Substitutions at an antibody interface with a ribbon-helix-helix protein

The target was a ribbon-helix-helix domain-containing protein from Hyphomicrobiales: MTIRKRSVSIAGHRTSFSLEDPFLEELKNLADRRGVSFAALVRTIDAKRPPDTNLSSALRLTVLDDLKARCNAATENATSVPGDAPSQPSGSRSGTSPSS

The starting binder was an antibody Fv: VH: EVKLHQSGAELVNPGASVKISCKAPGYTFTDYYMEWVKQRPGHGLEWIGEILLSVGSTNYNEKFKDKATFTADTSSNTAYMQLSSLTSDDSAVYYCAKGDFRYWGQGTTVTVSS VL: DIELTQSPSSMYASLGERVTITCKASQDIEKDLNWFQQKPGKSPKTLIYHAKKLMDGVPSRFSGSGSGQDYSLIISSLEFEDMGIYYCLQDYSLPYTFGGGTKLELK

Modelled complex:
């Protein structure tokens, strides 16, 4: 199991986290599905995390929640069992901006 | 497709300020950064900084910290960059971009005259 | 700040040729390297992220390679529509930094 230390700049300060490669890969895939950079995803998760949860933990929990939502959606297609509501992975929305 | 629309070209005097707008289509910016980029002929691309529209958090490239100021109006899905104390070095095309540069505005040309 | 050095600064190539553009980082950036294309008068377009991963809708003739400090963009068989300027970008740490660009012209 390989852990990589990474850093991003948040509110003008460098912030570090450590992740195992499988979690890092899943977060990069999640960023891609959401149409955002990995660094932007990390900064967003950090900005919204509970105060008693460190960044590395918040990142792992985000991966876990995403996988559970995707797994739960697959289970509902095969057999209906009450569980967590699927996350809505809506990154693409066809919409005309009212500003034009 | 996401299209970012920037305000039009600016011709301004040295020492003045200019404010460039960047409007996104009518979906939420809550979890996305808007990036700002400078491109001068022959100088490539320079990252100016970014703003998280949902909460107004900013990160600036230190080179531009005293030059650029970011603001946002989430009700209109519009981000702004103000450039102050303009000099000839500020003459460039300025881009906004979303999602670590996956979606780009058309660019705003700023020309600082004498 | 992490410096990205692109080579060459410009080049000519023929249709069907294999084209390689390089980007060297001033430190190990752990494959956090992206490639962008910019055509004249147009906004840049992302081709590759994380050194090797192709963006949706980008032709398979584009590929990326590298690790550590040394990265390459490869066009296996050049098409007319591939003319333009190519940039690398590191997303390892802020500030984000770009390479100086490589102008690709038809021979």
């Amino acid at each position: 199991m390989t852990i990589r230390k990474r850093s991003v700049s948040i509110a003008g300060h460098r912030t570090s986290f450590s992740l195992e490669d499988p979690f890092l890969e899943e977060l990069k895939n999640l960023a891609d599905r959401r149409g955002v950079s990995f660094a932007a995803l990390v900064r967003t998760i950090d900005a919204k995390r509970p105060p008693d949860t460190n960044l590395s933990s918040a990142l792992r929990l985000t991966v876990l929640d995403d996988l559970k939502a995707r797994c739960n959606a697959a289970t509902e297609n095969a057999t209906s069992v009450p569980g967590d509501a699927p996350s809505q992975p809506s990154g693409s929305r066809s919409g005309t901006s009212p500003s034009s | 497709e996401v299209k970012l629309h920037q305000s039009g070209a600016e011709l301004v005097n040295p020492g003045a300020s200019v404010k460039i707008s960047c409007k996104a289509p009518g979906y939420t910016f809550t979890d996305y950064y808007m990036e700002w980029v400078k491109q001068r002929p022959g100088h490539g691309l320079e990252w100016i900084g970014e703003i998280l529209l949902s909460v107004g958090s900013t990160n600036y490239n230190e080179k531009f910290k005293d030059k650029a100021t970011f603001t946002a109006d989430t009700s209109s899905n519009t981000a702004y960059m103000q450039l102050s104390s303009l000099t000839s070095d500020d003459s460039a095309v300025y881009y906004c971009a979303k999602g670590d540069f996956r979606y780009w505005g058309q660019g705003t040309t700023v020309t600082v005259s004498s | 700040d992490i410096e990205l050095t692109q080579s060459p600064s410009s080049m000519y190539a023929s249709l069907g040729e294999r084209v390689t553009i390089t980007c060297k980082a001033s430190q190990d950036i752990e494959k956090d390297l992206n490639w962008f294309q910019q055509k004249p008068g147009k906004s840049p377009k992302t081709l590759i992220y994380h050194a090797k991963k192709l963006m949706d809708g980008v032709p398979s003739r584009f590929s990326g390679s590298g690790s550590g400090q040394d990265y390459s963009l490869i066009i296996s068989s050049l098409e007319f529509e591939d003319m333009g300027i190519y940039y690398c970008l590191q997303d390892y740490s802020l500030p984000y930094t770009f390479g100086g660009g490589t102008k690709l012209e038809l021979k």

All structures and binding outcomes here were computed by a model, and none was measured. Binder residues carry H: or L: for the heavy or light chain and are numbered sequentially along each; target residues have no prefix.

The site comprised the Gly35–Ser37 loop, flanking helical residues including Asp32, Arg34, Arg43, Thr44 and Lys48, and a strand and loop stretch from Arg6 to Ala11. Initially, salt bridges joined H:Asp31 to Lys48, H:Glu50 to Arg43 and L:Asp32 to Arg6.

The first design put phenylalanine in place of H:Tyr33, which lay against Arg43 from CDR-H1, and asparagine in place of H:Gly99, which grazed Gly35 from CDR-H3. It ranked far higher and became the reference, the basis for subsequent substitutions and comparisons. In a shifted pose, H:Phe33 covered Arg43 and Thr44, H:Asn99 brushed Arg34 through Val36, and the L:Asp91 backbone hydrogen-bonded to Ser37. Either substitution may have improved the fit.

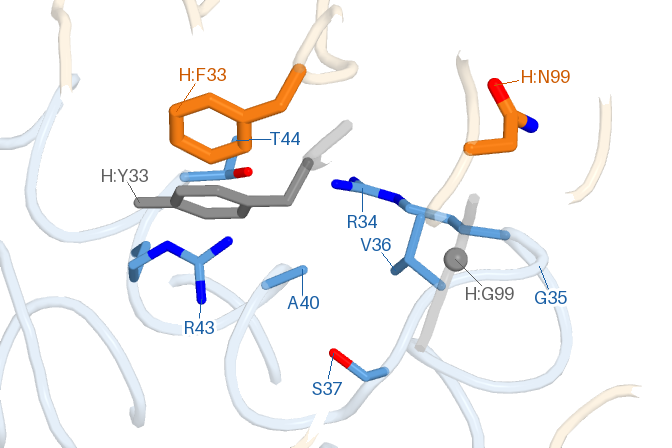
H:Phe33 and H:Asn99 are shown near Val36, Arg43 and Thr44, with old side chains gray, new ones orange and target residues blue. In every panel, a dashed line is a polar contact in that particular model; the text follows the consensus of the predictions, so the two can differ.

Next came glutamine in place of H:Asp100, which contacted Val36 and hydrogen-bonded to Ser37, and tryptophan in place of L:Leu94, which met Arg43 from CDR-L3. By the model, binding was far less likely. No reliable pose emerged; the larger side chains may have disturbed the Ser37 bonds or crowded Arg43.

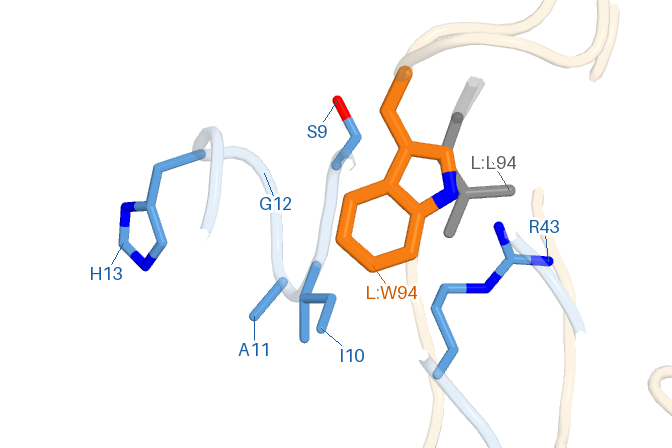
Tryptophan in place of L:Leu94 is shown near Ser9, Ala11 and Arg43.

Valine in place of H:Leu52, a CDR-H2 contact with Thr44, accompanied leucine in place of L:Tyr92, which grazed Ala39. The pair ranked far lower. The model could not place it confidently, so lost packing on Thr44 was only a possible cause.

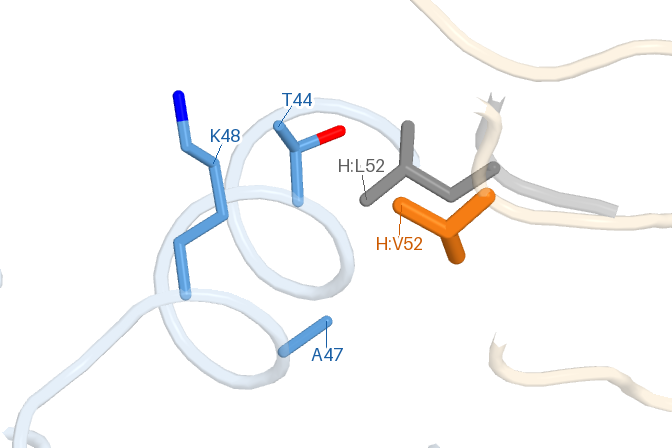
Valine in place of H:Leu52 is overlaid on the reference pose near Thr44, Ala47 and Lys48.

Another design had glutamine in place of H:Arg102, which hydrogen-bonded to the Gly35 backbone, and arginine in place of L:Tyr49, a framework residue without a steady contact. It ranked higher and became the reference. The pose moved: H:Gln102 bonded to the backbones of Arg34 and Gly35, L:Arg49 bonded to that of Gly35, and H:Leu52 reached Lys48, although H:Asp100 lost its bond to the Ser37 side chain. Both new residues can donate hydrogen bonds, which plausibly suited this exposed backbone.

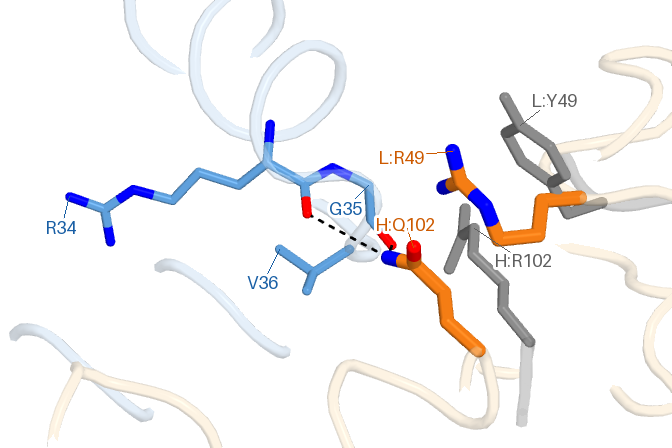
The substitutions to H:Gln102 and L:Arg49 appear beside Arg34, Gly35 and Val36.

Arginine in place of H:Ser57, which skimmed Ala47, was paired with valine in place of L:Leu94, beside Arg43. The ranking hardly moved, and the reference stayed. H:Arg57 formed a salt bridge with Asp46 and leaned on Ala47, while L:Val94 kept Arg43 and used its backbone to bond to Ser9. These extra contacts brought no evident benefit.

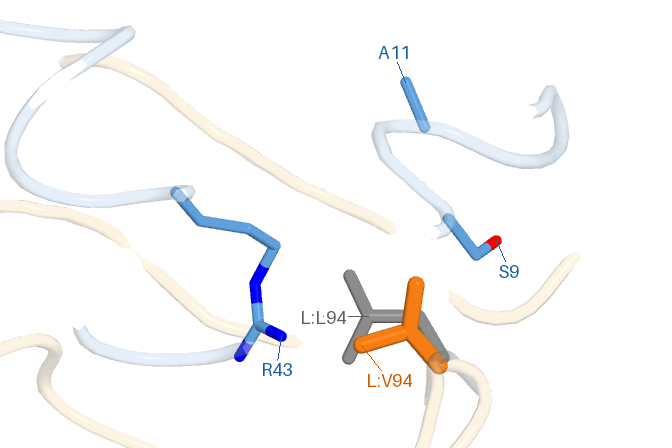
Valine in place of L:Leu94 is drawn with Ser9, Ala11 and Arg43.

Aspartate then went in place of H:Tyr32, which rested on Arg34 and Val36, and valine in place of H:Asp100, which bonded to the Ser37 backbone. This design ranked lower. In an altered pose, H:Asp32 made only glancing contacts, and H:Val100 kept Val36 but lacked the hydrogen bond. Losing either the ring or the bond could have been responsible.

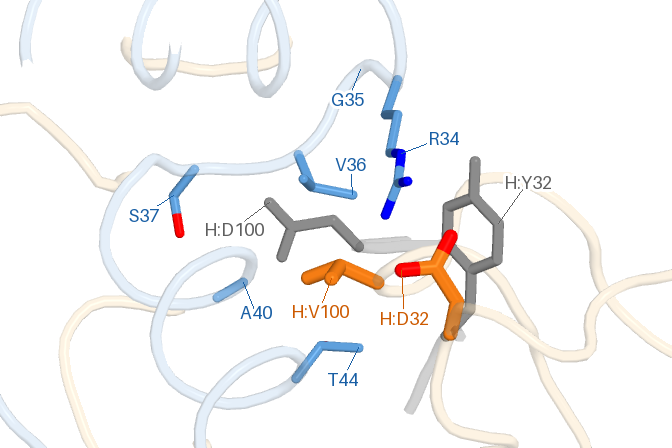
The substitutions to H:Asp32 and H:Val100 appear with Arg34, Val36 and Ser37.

The next design carried aspartate in place of H:Val55, at the edge of Ala47 and Lys48, and asparagine in place of L:Lys53, the CDR-L2 salt-bridge partner of the target's Asp32. The model judged it far less likely to bind. Its pose was uncertain, but removing the positive charge opposite that aspartate was a plausible cost.

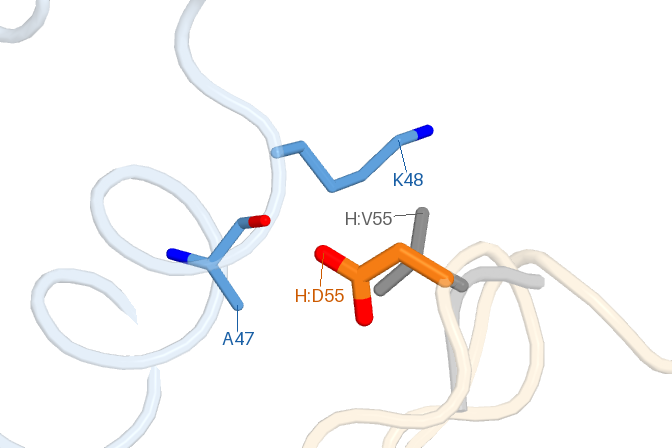
Aspartate in place of H:Val55 is overlaid on the reference pose near Ala47 and Lys48.

In CDR-H1, serine in place of H:Asp31, the partner of Lys48, came with glutamine in place of H:Tyr32, which lay on Arg34 and Val36. A lower ranking followed. Both new residues merely brushed the target, and H:Gln102 lost its Arg34 bond. The missing salt bridge, the missing ring or both probably mattered.

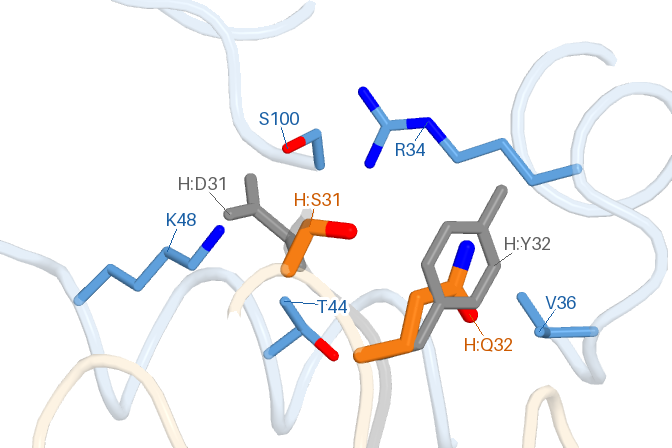
The substitutions to H:Ser31 and H:Gln32 are drawn with Arg34, Val36 and Lys48.

Serine in place of H:Phe29, which had no steady target contact, was combined with valine in place of L:Asp91, which touched Ser37 and bonded to it through its own backbone. This ranked higher and became the reference. H:Ser29 made no steady contact either, while L:Val91 kept both interactions. H:Asp100 regained its Ser37 side-chain bond, and L:Arg49 and L:Lys53 engaged the target's Asp32 more closely, although H:Tyr32 lost its packing and H:Leu52 left Lys48. Removing a charge beside Ser37 may have helped, but neither substitution was tested alone.

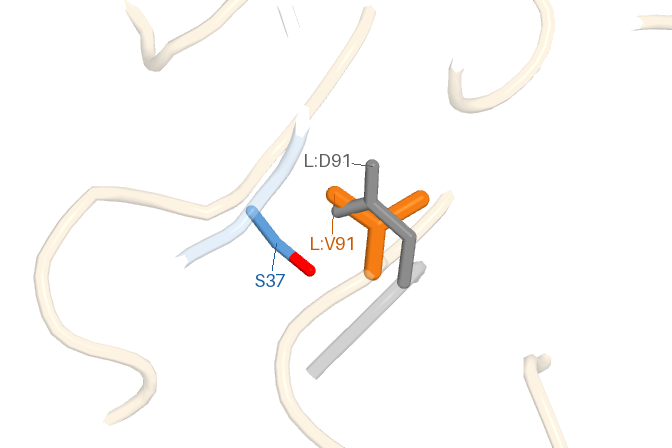
Valine in place of L:Asp91 is shown beside Ser37.

Phenylalanine in place of H:Asn99, now against Val36, was tried with tyrosine in place of L:Leu94, against Arg43. The design ranked far lower. No dependable pose was found; perhaps one or both rings were too bulky.

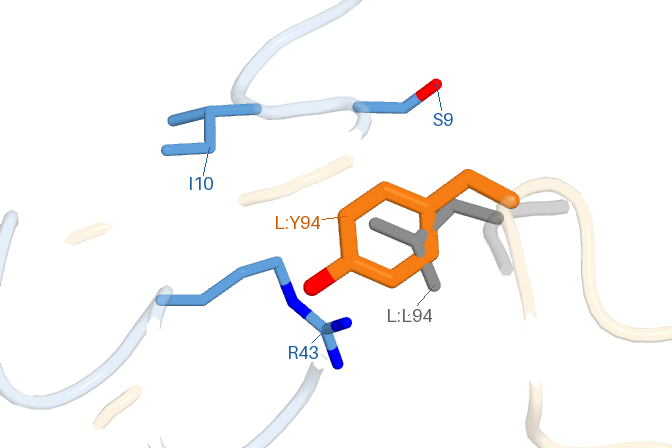
Tyrosine in place of L:Leu94 is overlaid on the reference pose near Ser9, Ile10 and Arg43.

Then came proline in place of H:Phe33, which covered Arg43 and Thr44, and lysine in place of L:Glu30, which grazed Arg6 and Lys28. Binding became far less likely, by the model. H:Pro33 scarcely reached Thr44, L:Lys30 had no steady contact, and H:Asn59 lost its bond to Ala11, though H:Tyr32 recovered its packing. Proline probably could not replace the ring's broad surface and may have distorted the backbone.

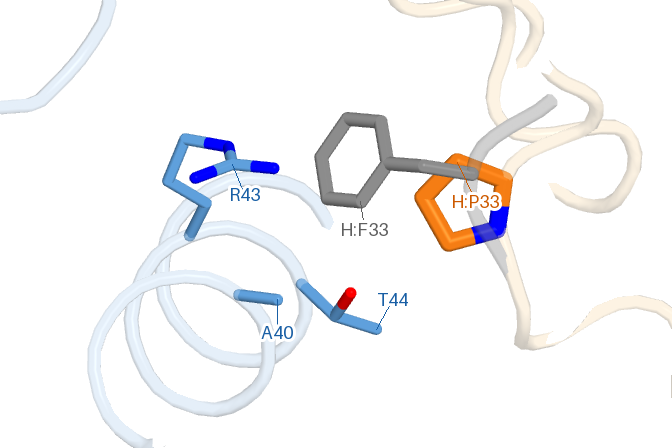
Proline in place of H:Phe33 appears with Ala40, Arg43 and Thr44.

Tryptophan in place of H:Asp31, paired with Lys48, accompanied glutamate in place of H:Gln102, bonded to the Gly35 backbone. The result ranked far lower. H:Trp31 touched Lys48 without a salt bridge, H:Glu102 lost the hydrogen bond, and L:Lys53 loosened from the target's Asp32. Both substitutions may have hurt, since tryptophan lacks a charge and charged glutamate cannot donate to a backbone carbonyl.

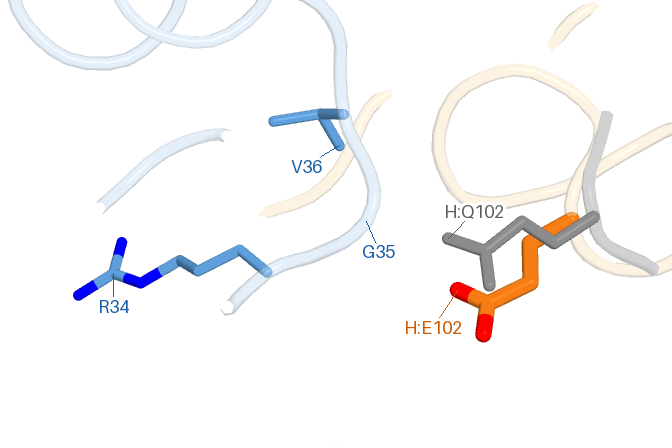
Glutamate in place of H:Gln102 is drawn with Arg34, Gly35 and Val36.

In CDR-H3, leucine went in place of H:Asn99 and glycine in place of H:Asp100; both old residues contacted Val36, and the aspartate also bonded to Ser37. The model ranked this lower. Both replacements only skimmed the loop, suggesting a cost from looser packing and lost hydrogen bonds.

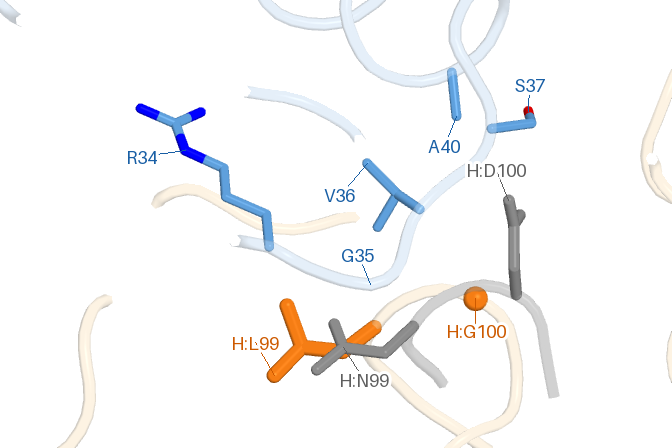
The substitutions to H:Leu99 and H:Gly100 appear near Gly35, Val36 and Ser37.

Another design used tryptophan in place of H:Phe33, on Arg43 and Thr44, and glutamate in place of H:Leu52, also on Thr44. It fell far below the reference. Without a trustworthy pose, crowding or burial of a charge against the helix remained conjecture.

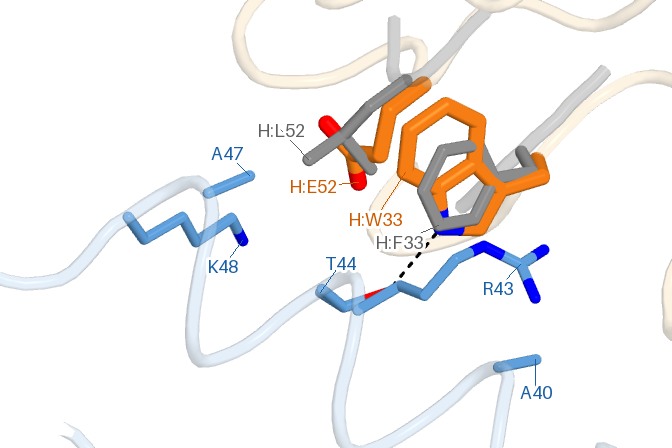
The substitutions to H:Trp33 and H:Glu52 are shown with Arg43, Thr44 and Lys48.

Glycine in place of H:Asp31, opposite Lys48, was joined by serine in place of H:Asn59, which bonded to the Ala11 backbone. By the model, this design was less likely to bind. The salt bridge and hydrogen bond gave way to faint contacts, presumably because glycine had no charge and serine too little reach.

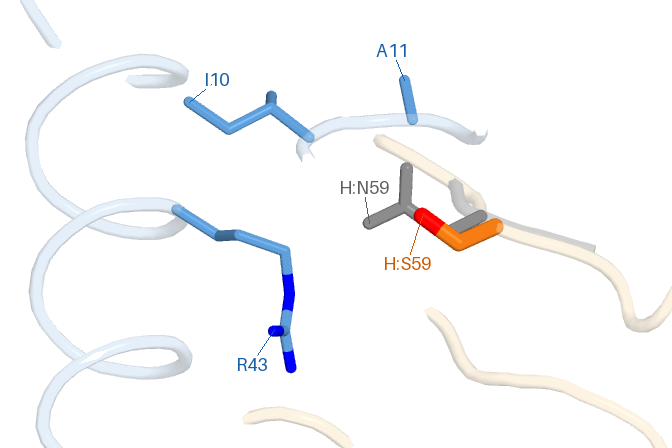
Serine in place of H:Asn59 appears with Ile10, Ala11 and Arg43.

Threonine in place of H:Asp100, which held Val36 and Ser37, came with phenylalanine in place of L:Leu94, on Arg43. Together they ranked far lower. H:Phe94 contacted Ala11 and Arg43, but H:Thr100 only grazed the loop and L:Val91 lost its Ser37 bond. The loss of hydrogen bonds around Ser37 probably outweighed any added packing.

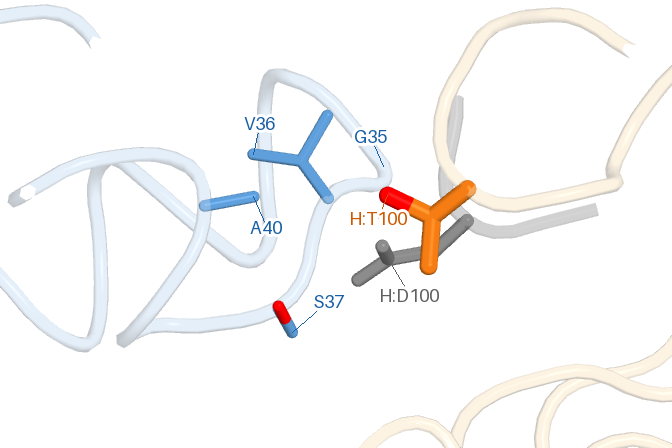
Threonine in place of H:Asp100 is drawn with Val36, Ser37 and Ala40.

Tyrosine in place of H:Ser57, barely reaching Ala47, was tried with leucine in place of H:Asn99, against Val36. This ranked lower. H:Tyr57 settled on Ala47, H:Leu99 kept Val36 and H:Leu52 regained Lys48, so the contacts did not explain the drop.

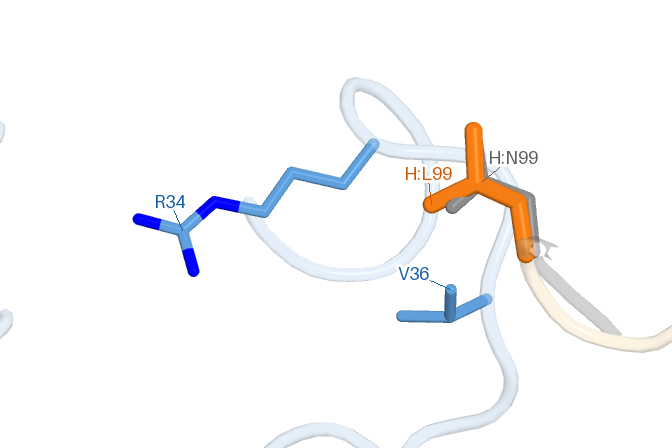
Leucine in place of H:Asn99 is shown near Arg34 and Val36.

Aspartate in place of L:Glu30, which brushed Arg6 and Lys28, accompanied asparagine in place of L:Val91, on Ser37. The design ranked about level with the reference and was not kept. L:Asp30 grazed Lys28, and L:Asn91 preserved the Ser37 contact and bond, as might be expected of a bond made through the backbone.

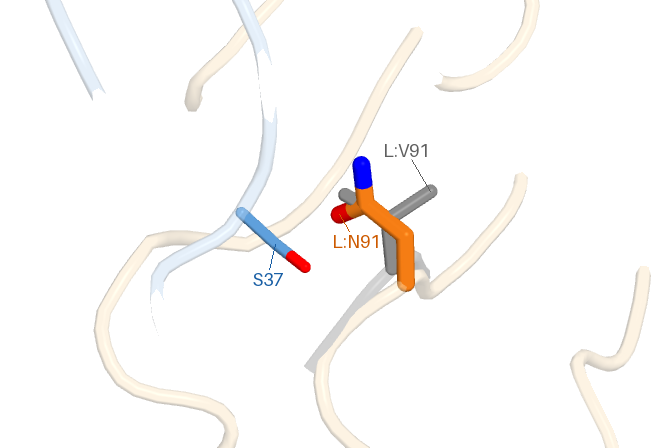
Asparagine in place of L:Val91 appears beside Ser37.

The best design was the ninth, carrying H:Ser29, H:Phe33, H:Asn99, H:Gln102, L:Arg49 and L:Val91. It ranked far higher than the start, and its interface was predicted with moderate confidence.

Its sequence was: VH: EVKLHQSGAELVNPGASVKISCKAPGYTSTDYFMEWVKQRPGHGLEWIGEILLSVGSTNYNEKFKDKATFTADTSSNTAYMQLSSLTSDDSAVYYCAKNDFQYWGQGTTVTVSS VL: DIELTQSPSSMYASLGERVTITCKASQDIEKDLNWFQQKPGKSPKTLIRHAKKLMDGVPSRFSGSGSGQDYSLIISSLEFEDMGIYYCLQVYSLPYTFGGGTKLELK

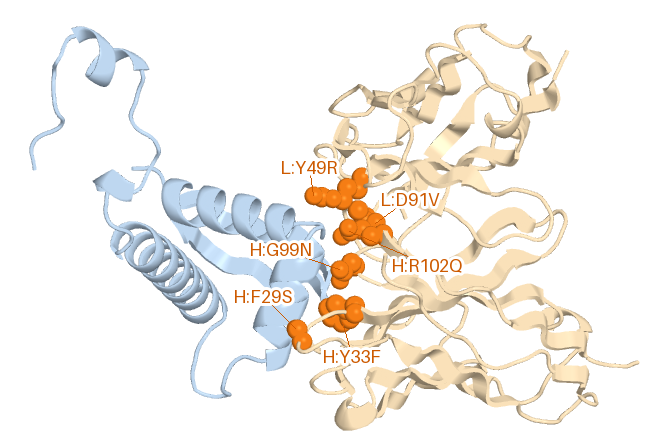
The whole final complex shows the target in pale blue, the binder in pale orange and the substituted side chains as orange spheres.

Because substitutions came in pairs, preferences at single positions remained inferences. Along the Gly35–Ser37 loop, the predictions favored asparagine at H:99, aspartate at H:100, hydrogen-bond donors at H:102 and L:49, and an uncharged residue at L:91. Against Arg43 and Thr44 they favored nonpolar packing from H:Phe33, H:Leu52 and an aliphatic L:94, with H:Asn59 reaching Ala11 nearby. Charges were best matched by H:Asp31 facing Lys48 and by L:Arg49 and L:Lys53 facing the target's Asp32; H:Glu50 and L:Tyr96 also held Arg43 but were never varied. The predictions disfavored designs with aromatic rings at L:94, large nonpolar residues at H:99, proline or tryptophan at H:33, an acid at H:102, or loss of either aspartate at H:31 and H:100.